User: The target is a DUF86 domain-containing protein from Methanosarcinales.

Target sequence: MTQKDRYLSKFERFIREEEFILTHRIEDEVTERALLYALEVAIEISMDIIAMKIRDMGLKVEDDATNIERITREGILSTSEADFLRQMNGVRNFIVHRYNHLDMDIINEALSRIDELKGIIVKIAEY

Starting nanobody: QVQLQESGGGLVQAGGSLRLSCAASGSISIILYMGWYRQAPGKQRELVAHSTSSGATTYADSVKGRFTISRDNAKNTVYLQMNSLKPEDTAVYYCNALIFTDEGLIREYWGQGTQVTVSS

Predicted starting complex, target first:
Amino acid sequence: MTQKDRYLSKFERFIREEEFILTHRIEDEVTERALLYALEVAIEISMDIIAMKIRDMGLKVEDDATNIERITREGILSTSEADFLRQMNGVRNFIVHRYNHLDMDIINEALSRIDELKGIIVKIAEY
Amino acid sequence: QVQLQESGGGLVQAGGSLRLSCAASGSISIILYMGWYRQAPGKQRELVAHSTSSGATTYADSVKGRFTISRDNAKNTVYLQMNSLKPEDTAVYYCNALIFTDEGLIREYWGQGTQVTVSS
């Protein structure tokens, strides 16, 4: 898979998960599980794209939190965009690890902002 | 280079219809999505509708049932049929596309915008 194909396949998957999120609502356990999964995958893809951009710039790829900090330091993102990414990564981590009872207000807010997340990963890929 | 060209805006009375079109030209390998955002004075730009390469469509809640997006893949053109227009639909409508270019780059493109004004 070429470098170009890696970005394309990531974006194709993100758009599919985003379409699912934008066309569904949490109404029962089935839709809840499906939307949590779609949100988790969309956020994971976003972190992958950040890591891919850092690698393409010849920089060391680290954990997600460090990668967000590094791409912000390079001037690619504003501080508010970086804060948003940290919030979304925090949401993904709660879903994956289930350390605490999920706060559905936070989940629903994250779902509602999926198009903003799309805009940020496009900005990163364009750099 | 890729360019987006919108057409079809204008002034219309409430309850009326308009059809917007947007054609993409240039070094295009795959159009990942095409669609429209709109921006009313003093407001943030908001998604109106997208059509993806798979044919899936997404609409803002405020336009569902009134607006229909469609694509002509042979012409790299997307259409927005806007029916039952309301004064609240008044905005500059921007064509938007995410494109995988012939050079293998992912790029987002925006049109110049076309004014839609709905009078009461």

Advisor: Every structure and outcome here reflects how a prediction model sees the interface, and none is a laboratory measurement.

User: What does the mutation I106V do?

Advisor: Binder Ile106 rests against target Leu8 and Phe11. This candidate underperforms in silico, so the starting nanobody remains the template. Valine keeps target Phe11 and gains Ala125, but seems too short here to reach Leu8.

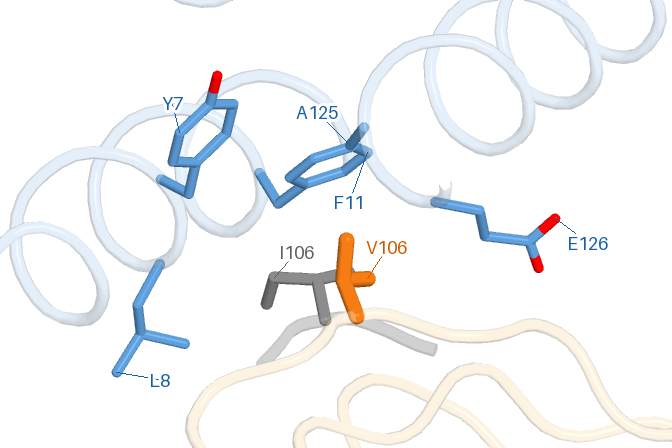
I106V, with the old side chain gray, the new one orange, and target Leu8, Phe11 and Ala125 blue. Here and below, any dashes link polar atoms that lie close in one sampled model; the description keeps to bonds found in a majority of the models.

User: And L32F/G104N?

Advisor: Leu32 touches target Leu8, while Gly104 grazes Lys4. The pair comes out behind in the prediction. Phenylalanine adds target Phe11 and Ile15 and asparagine stays marginal, so the contacts don't explain the loss.

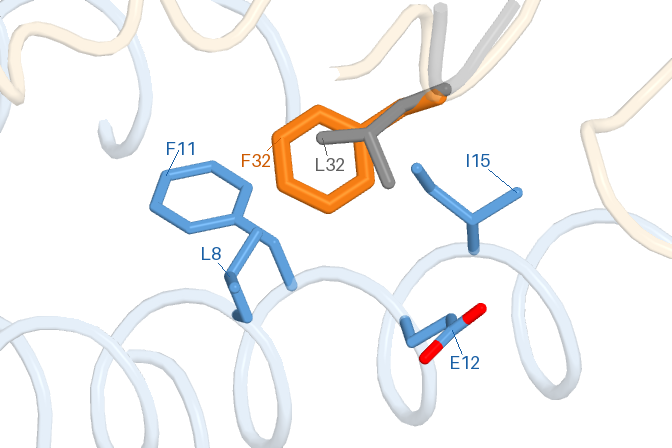
L32F beside target Leu8, Phe11 and Ile15.

User: What about L32F alone?

Advisor: Replacing that same contact with target Leu8 is predicted to weaken binding. No reliable pose emerges, though the ring may be too bulky.

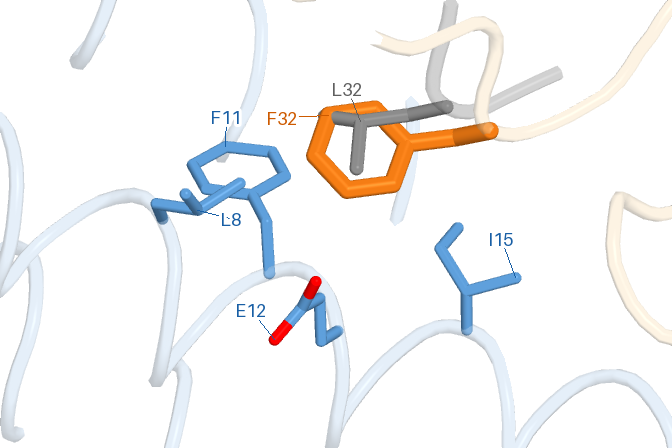
L32F with target Leu8, Phe11, Glu12 and Ile15.

User: How does Y33V/E108I fare?

Advisor: Tyr33 touches target Ile15 and hydrogen-bonds to Lys118. Glu108 makes a backbone hydrogen bond to target Glu126, with the two negative charges close together. The candidate outperforms in silico and becomes the template. Val33 keeps target Ile15, and Ile108 meets target Val122. Trading repulsion for hydrophobic contact may help, but neither mutation is isolated.

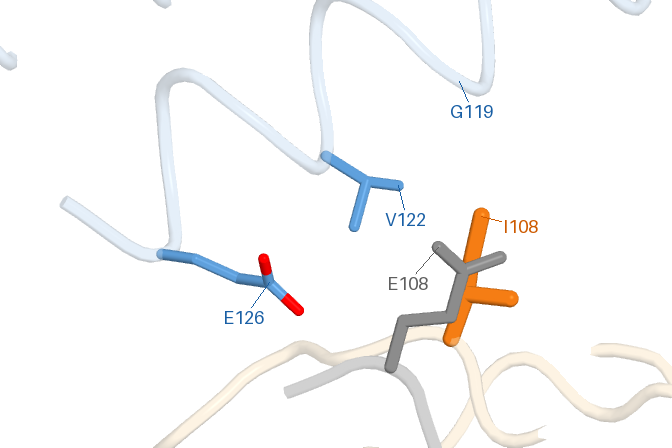
E108I near target Val122 and Glu126.

User: What happens with I30Y/L32S?

Advisor: Both original residues lean on target Leu8. The candidate falls far behind in the prediction, with no dependable pose. More polar side chains probably suit that leucine poorly, though either mutation could be responsible.

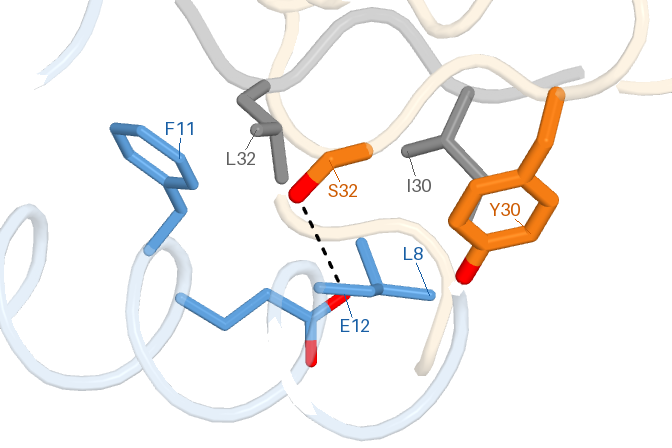
I30Y/L32S around target Leu8, Phe11 and Glu12.

User: And F100T?

Advisor: Phe100, in CDR3, lies against target Lys4 and Leu8. Threonine is predicted to weaken binding greatly. The pose is uncertain, but a small polar residue probably cannot replace the ring's broad surface.

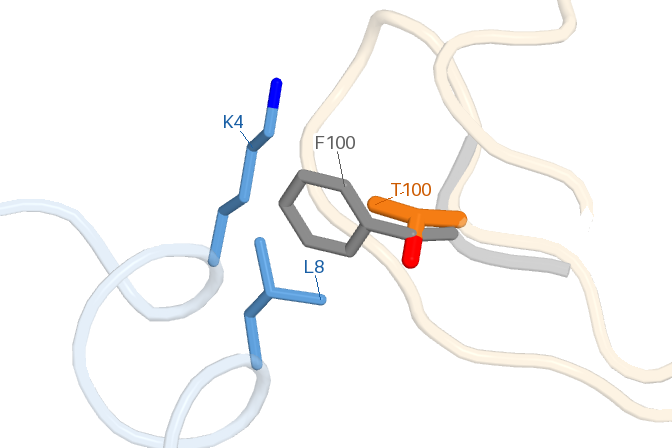
F100T beside target Lys4 and Leu8.

User: What does I108V do?

Advisor: Ile108 contacts target Val122. Valine underperforms in silico. It keeps that contact and restores the backbone hydrogen bond to target Glu126, leaving the cause unclear; perhaps it buries less surface.

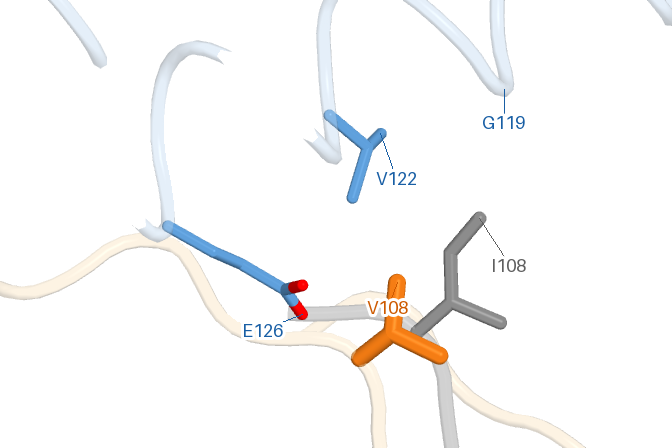
I108V near target Val122 and Glu126.

User: How about A56K/F100E?

Advisor: Ala56 touches target Glu19, and Phe100 covers target Lys4 and Leu8. Predicted binding weakens. The nanobody docks differently, and neither new residue holds a lasting contact. A charge may be unwelcome beside target Leu8, but the two effects can't be separated.

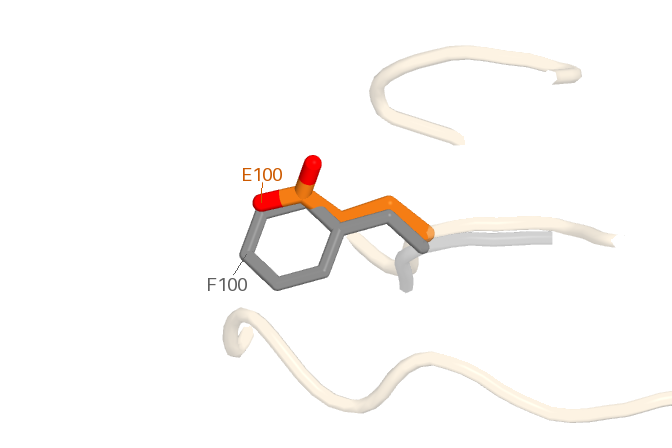
F100E, with the old binder overlaid on the new pose and no target residue near enough to draw.

User: What about T52R?

Advisor: Thr52, in CDR2, touches target Ile15 and Glu19. This candidate comes out far ahead in the prediction and is the new template. Arginine lies along target Ile15, Arg16 and Glu19, forming a salt bridge to Glu19 that likely outweighs repulsion from Arg16. The pose shifts, bringing binder Leu47 onto target Leu22 and binder His50 onto Glu19, while binder Tyr37 loses its hydrogen bond to target Asp115.

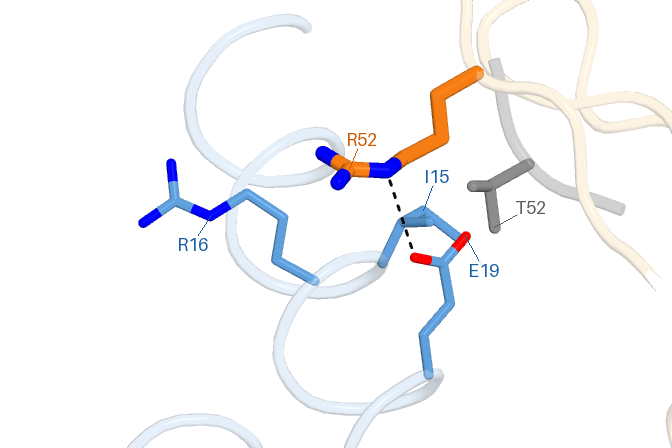
T52R with target Ile15, Arg16 and Glu19.

User: And F100Y?

Advisor: Phe100 now touches target Lys4, Tyr7 and Leu8. The prediction is about level, and the template stays. Tyrosine keeps target Lys4 and Leu8 but loses Tyr7; its hydroxyl apparently adds nothing useful.

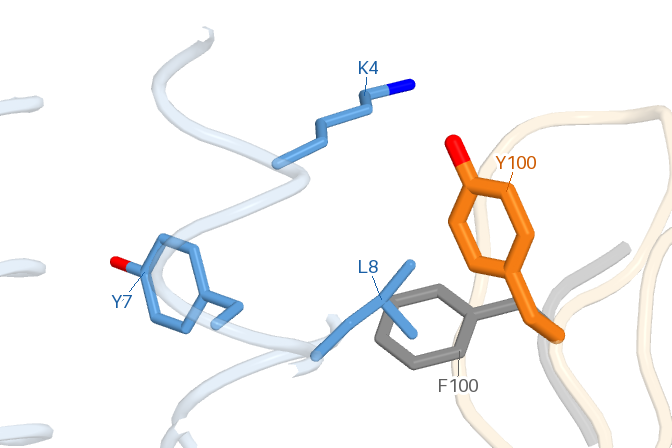
F100Y beside target Lys4, Tyr7 and Leu8.

User: How does G104Y/I106V fare?

Advisor: Gly104 has no stable contact, while Ile106 touches target Phe11 and Ala125. The pair is predicted to strengthen binding and is carried forward. Tyr104 reaches target Glu126, Val106 keeps both partners, and binder Leu105 gains target Lys4 and Tyr7. The loop may sit better. I106V alone underperforms on the starting template, hinting that tyrosine contributes, but neither is isolated here.

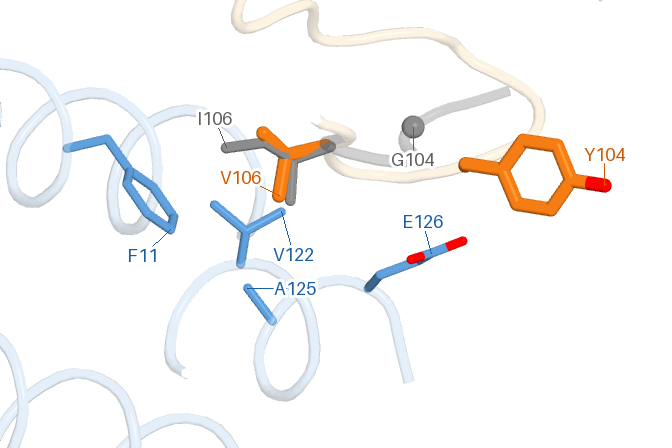
G104Y/I106V near target Phe11, Ala125 and Glu126.

User: What happens with S29E/R52N?

Advisor: Ser29 hydrogen-bonds to target Lys4, and Arg52 pairs with target Glu19. The candidate underperforms in silico. Glu29 gains a salt bridge to Lys4, but Asn52 makes no consistent contact, so the gain may not cover the loss.

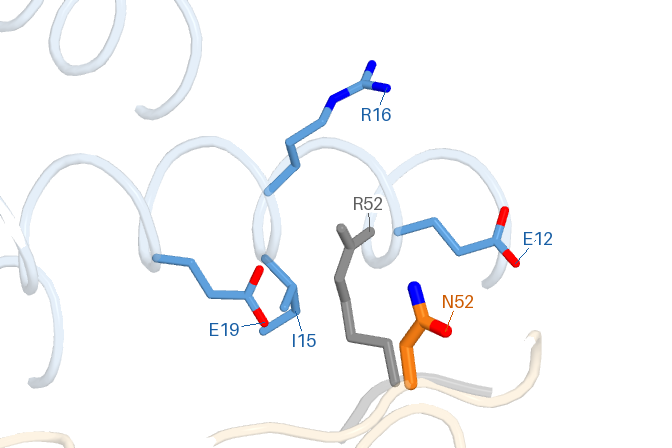
R52N with target Ile15, Arg16 and Glu19.

User: And F100Y/Y104G?

Advisor: Phe100 spans target Lys4, Tyr7, Leu8 and Phe11, and Tyr104 touches target Glu126. Predicted binding drops sharply. Tyr100 keeps only Lys4 and Leu8, Gly104 holds nothing, and binder Leu105 leaves Lys4 and Tyr7, suggesting a looser loop.

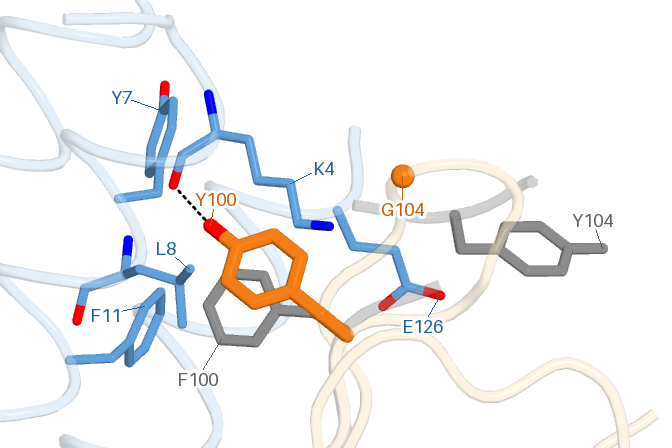
F100Y/Y104G among target Lys4, Tyr7, Leu8, Phe11 and Glu126.

User: What does R52E do?

Advisor: Arg52 runs along target Ile15 and Arg16 and bridges to Glu19. Reversing its charge comes out behind in the prediction. Glutamate loses those contacts and sits near target Glu19, which probably repels it.

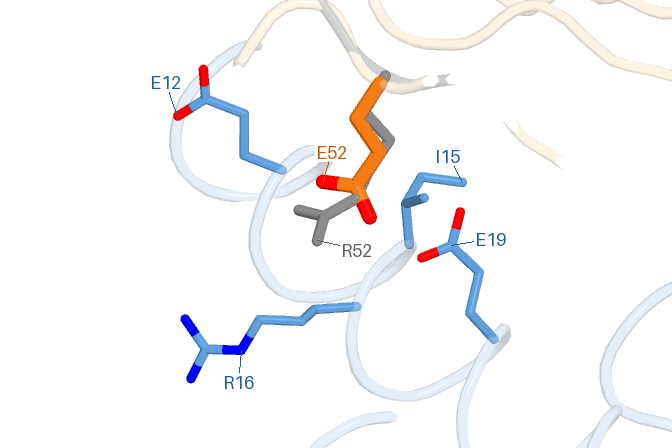
R52E beside target Ile15, Arg16 and Glu19.

User: How about Y59L/F100Y?

Advisor: Tyr59 only brushes target Thr23, while Phe100 covers target Lys4, Tyr7, Leu8 and Phe11. The pair is predicted to weaken binding. Leu59 stays peripheral, Tyr100 retains just Leu8, and binder Tyr104 loses target Glu126. Thinner CDR3 packing is a plausible cause.

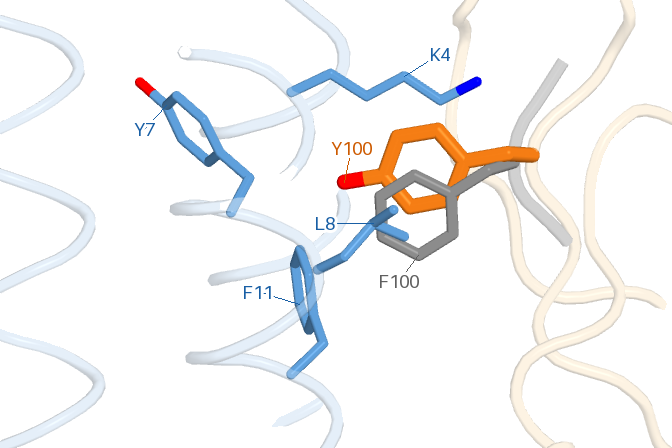
F100Y with target Lys4, Tyr7, Leu8 and Phe11.

User: What about L105I/R107N?

Advisor: Leu105 touches target Lys4, Tyr7 and Ala125, and Arg107 forms a salt bridge with target Glu126. In silico, the candidate underperforms. Ile105 contacts Glu126 instead, and Asn107 only skims the target. Both the lost packing and the lost bridge could matter.

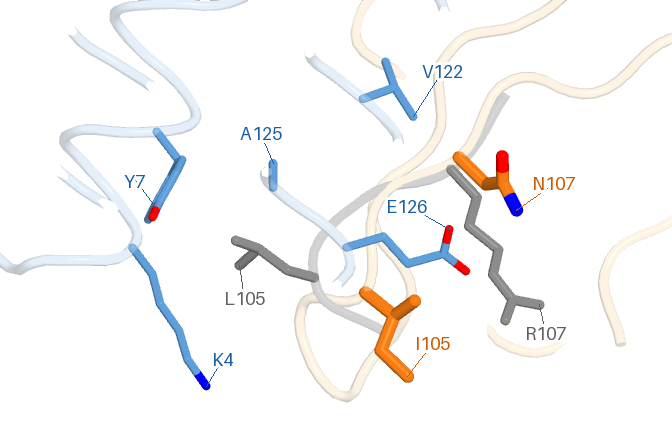
L105I/R107N near target Lys4, Tyr7, Ala125 and Glu126.

User: And Y59W/F100Y?

Advisor: Tyr59 again grazes target Thr23, with Phe100 on the patch around target Leu8. This pair lands far behind in the prediction. Trp59 adds little contact, Tyr100 loses target Tyr7 and Phe11, and binder Leu105 leaves target Lys4 and Tyr7. The loop seems disturbed, but the contacts don't explain why this costs more than Y59L/F100Y.

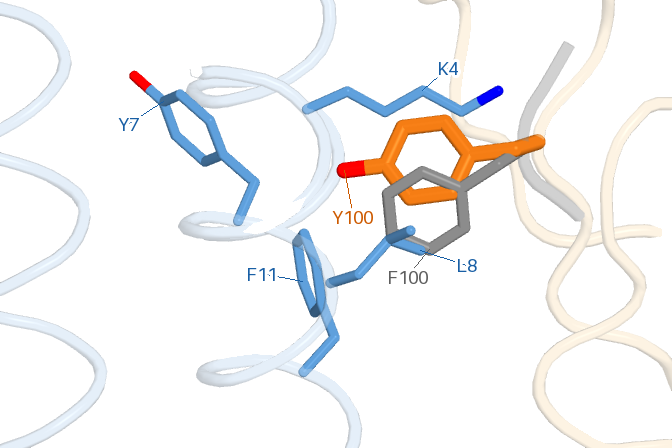
F100Y amid target Lys4, Tyr7, Leu8 and Phe11.

User: What does F100L do?

Advisor: Phe100 contacts target Lys4, Tyr7, Leu8 and Phe11. Leucine underperforms by a wide margin in silico. It loses both aromatic partners, and binder Tyr104 and Leu105 change contacts. Hydrophobicity alone appears insufficient; the ring's size and shape probably matter.

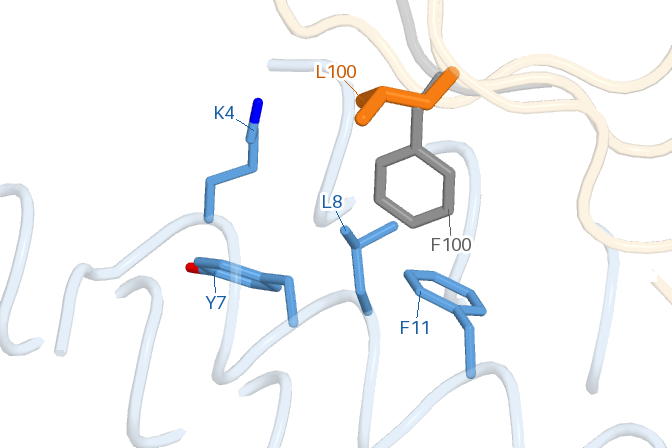
F100L beside target Lys4, Tyr7, Leu8 and Phe11.

User: Which design is best overall?

Advisor: The template carrying Y33V/T52R/G104Y/I106V/E108I comes out far ahead of the start in the prediction, with a confidently modelled interface.

Final sequence: QVQLQESGGGLVQAGGSLRLSCAASGSISIILVMGWYRQAPGKQRELVAHSRSSGATTYADSVKGRFTISRDNAKNTVYLQMNSLKPEDTAVYYCNALIFTDEYLVRIYWGQGTQVTVSS

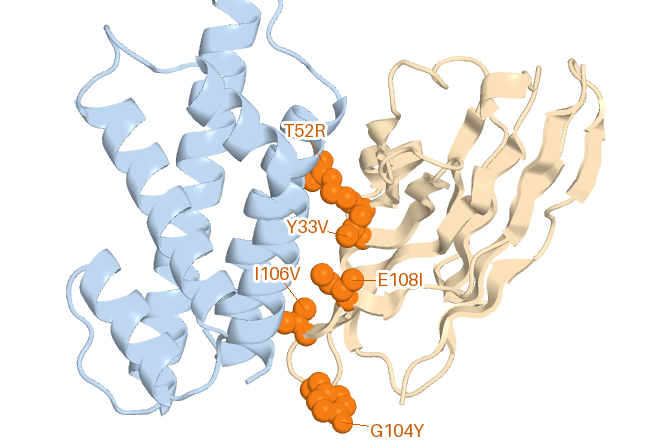
The final complex, with the target pale blue, the binder pale orange and the mutated side chains as orange spheres.

User: What does this target want from a binder?

Advisor: The predictions favor hydrophobic cover for its helices, flanked by complementary charges. Numbered sequentially along the nanobody, position 100 suits phenylalanine, spanning target Lys4, Tyr7, Leu8 and Phe11. Aliphatic binder residues surround it: Ile30, Leu32 and Val33 along target Leu8, Phe11 and Ile15, and Leu105, Val106 and Ile108 across target Tyr7, Phe11, Val122 and Ala125.

Position 52 favors arginine, long and positive, facing target Glu19. Binder Arg107 and Tyr104 meet target Glu126, although their separate contributions are untested.

The predictions argue against threonine or leucine at 100, where even tyrosine at best breaks even. They also disfavor phenylalanine at 32, an acid at 52 and trimming Ile108 to valine.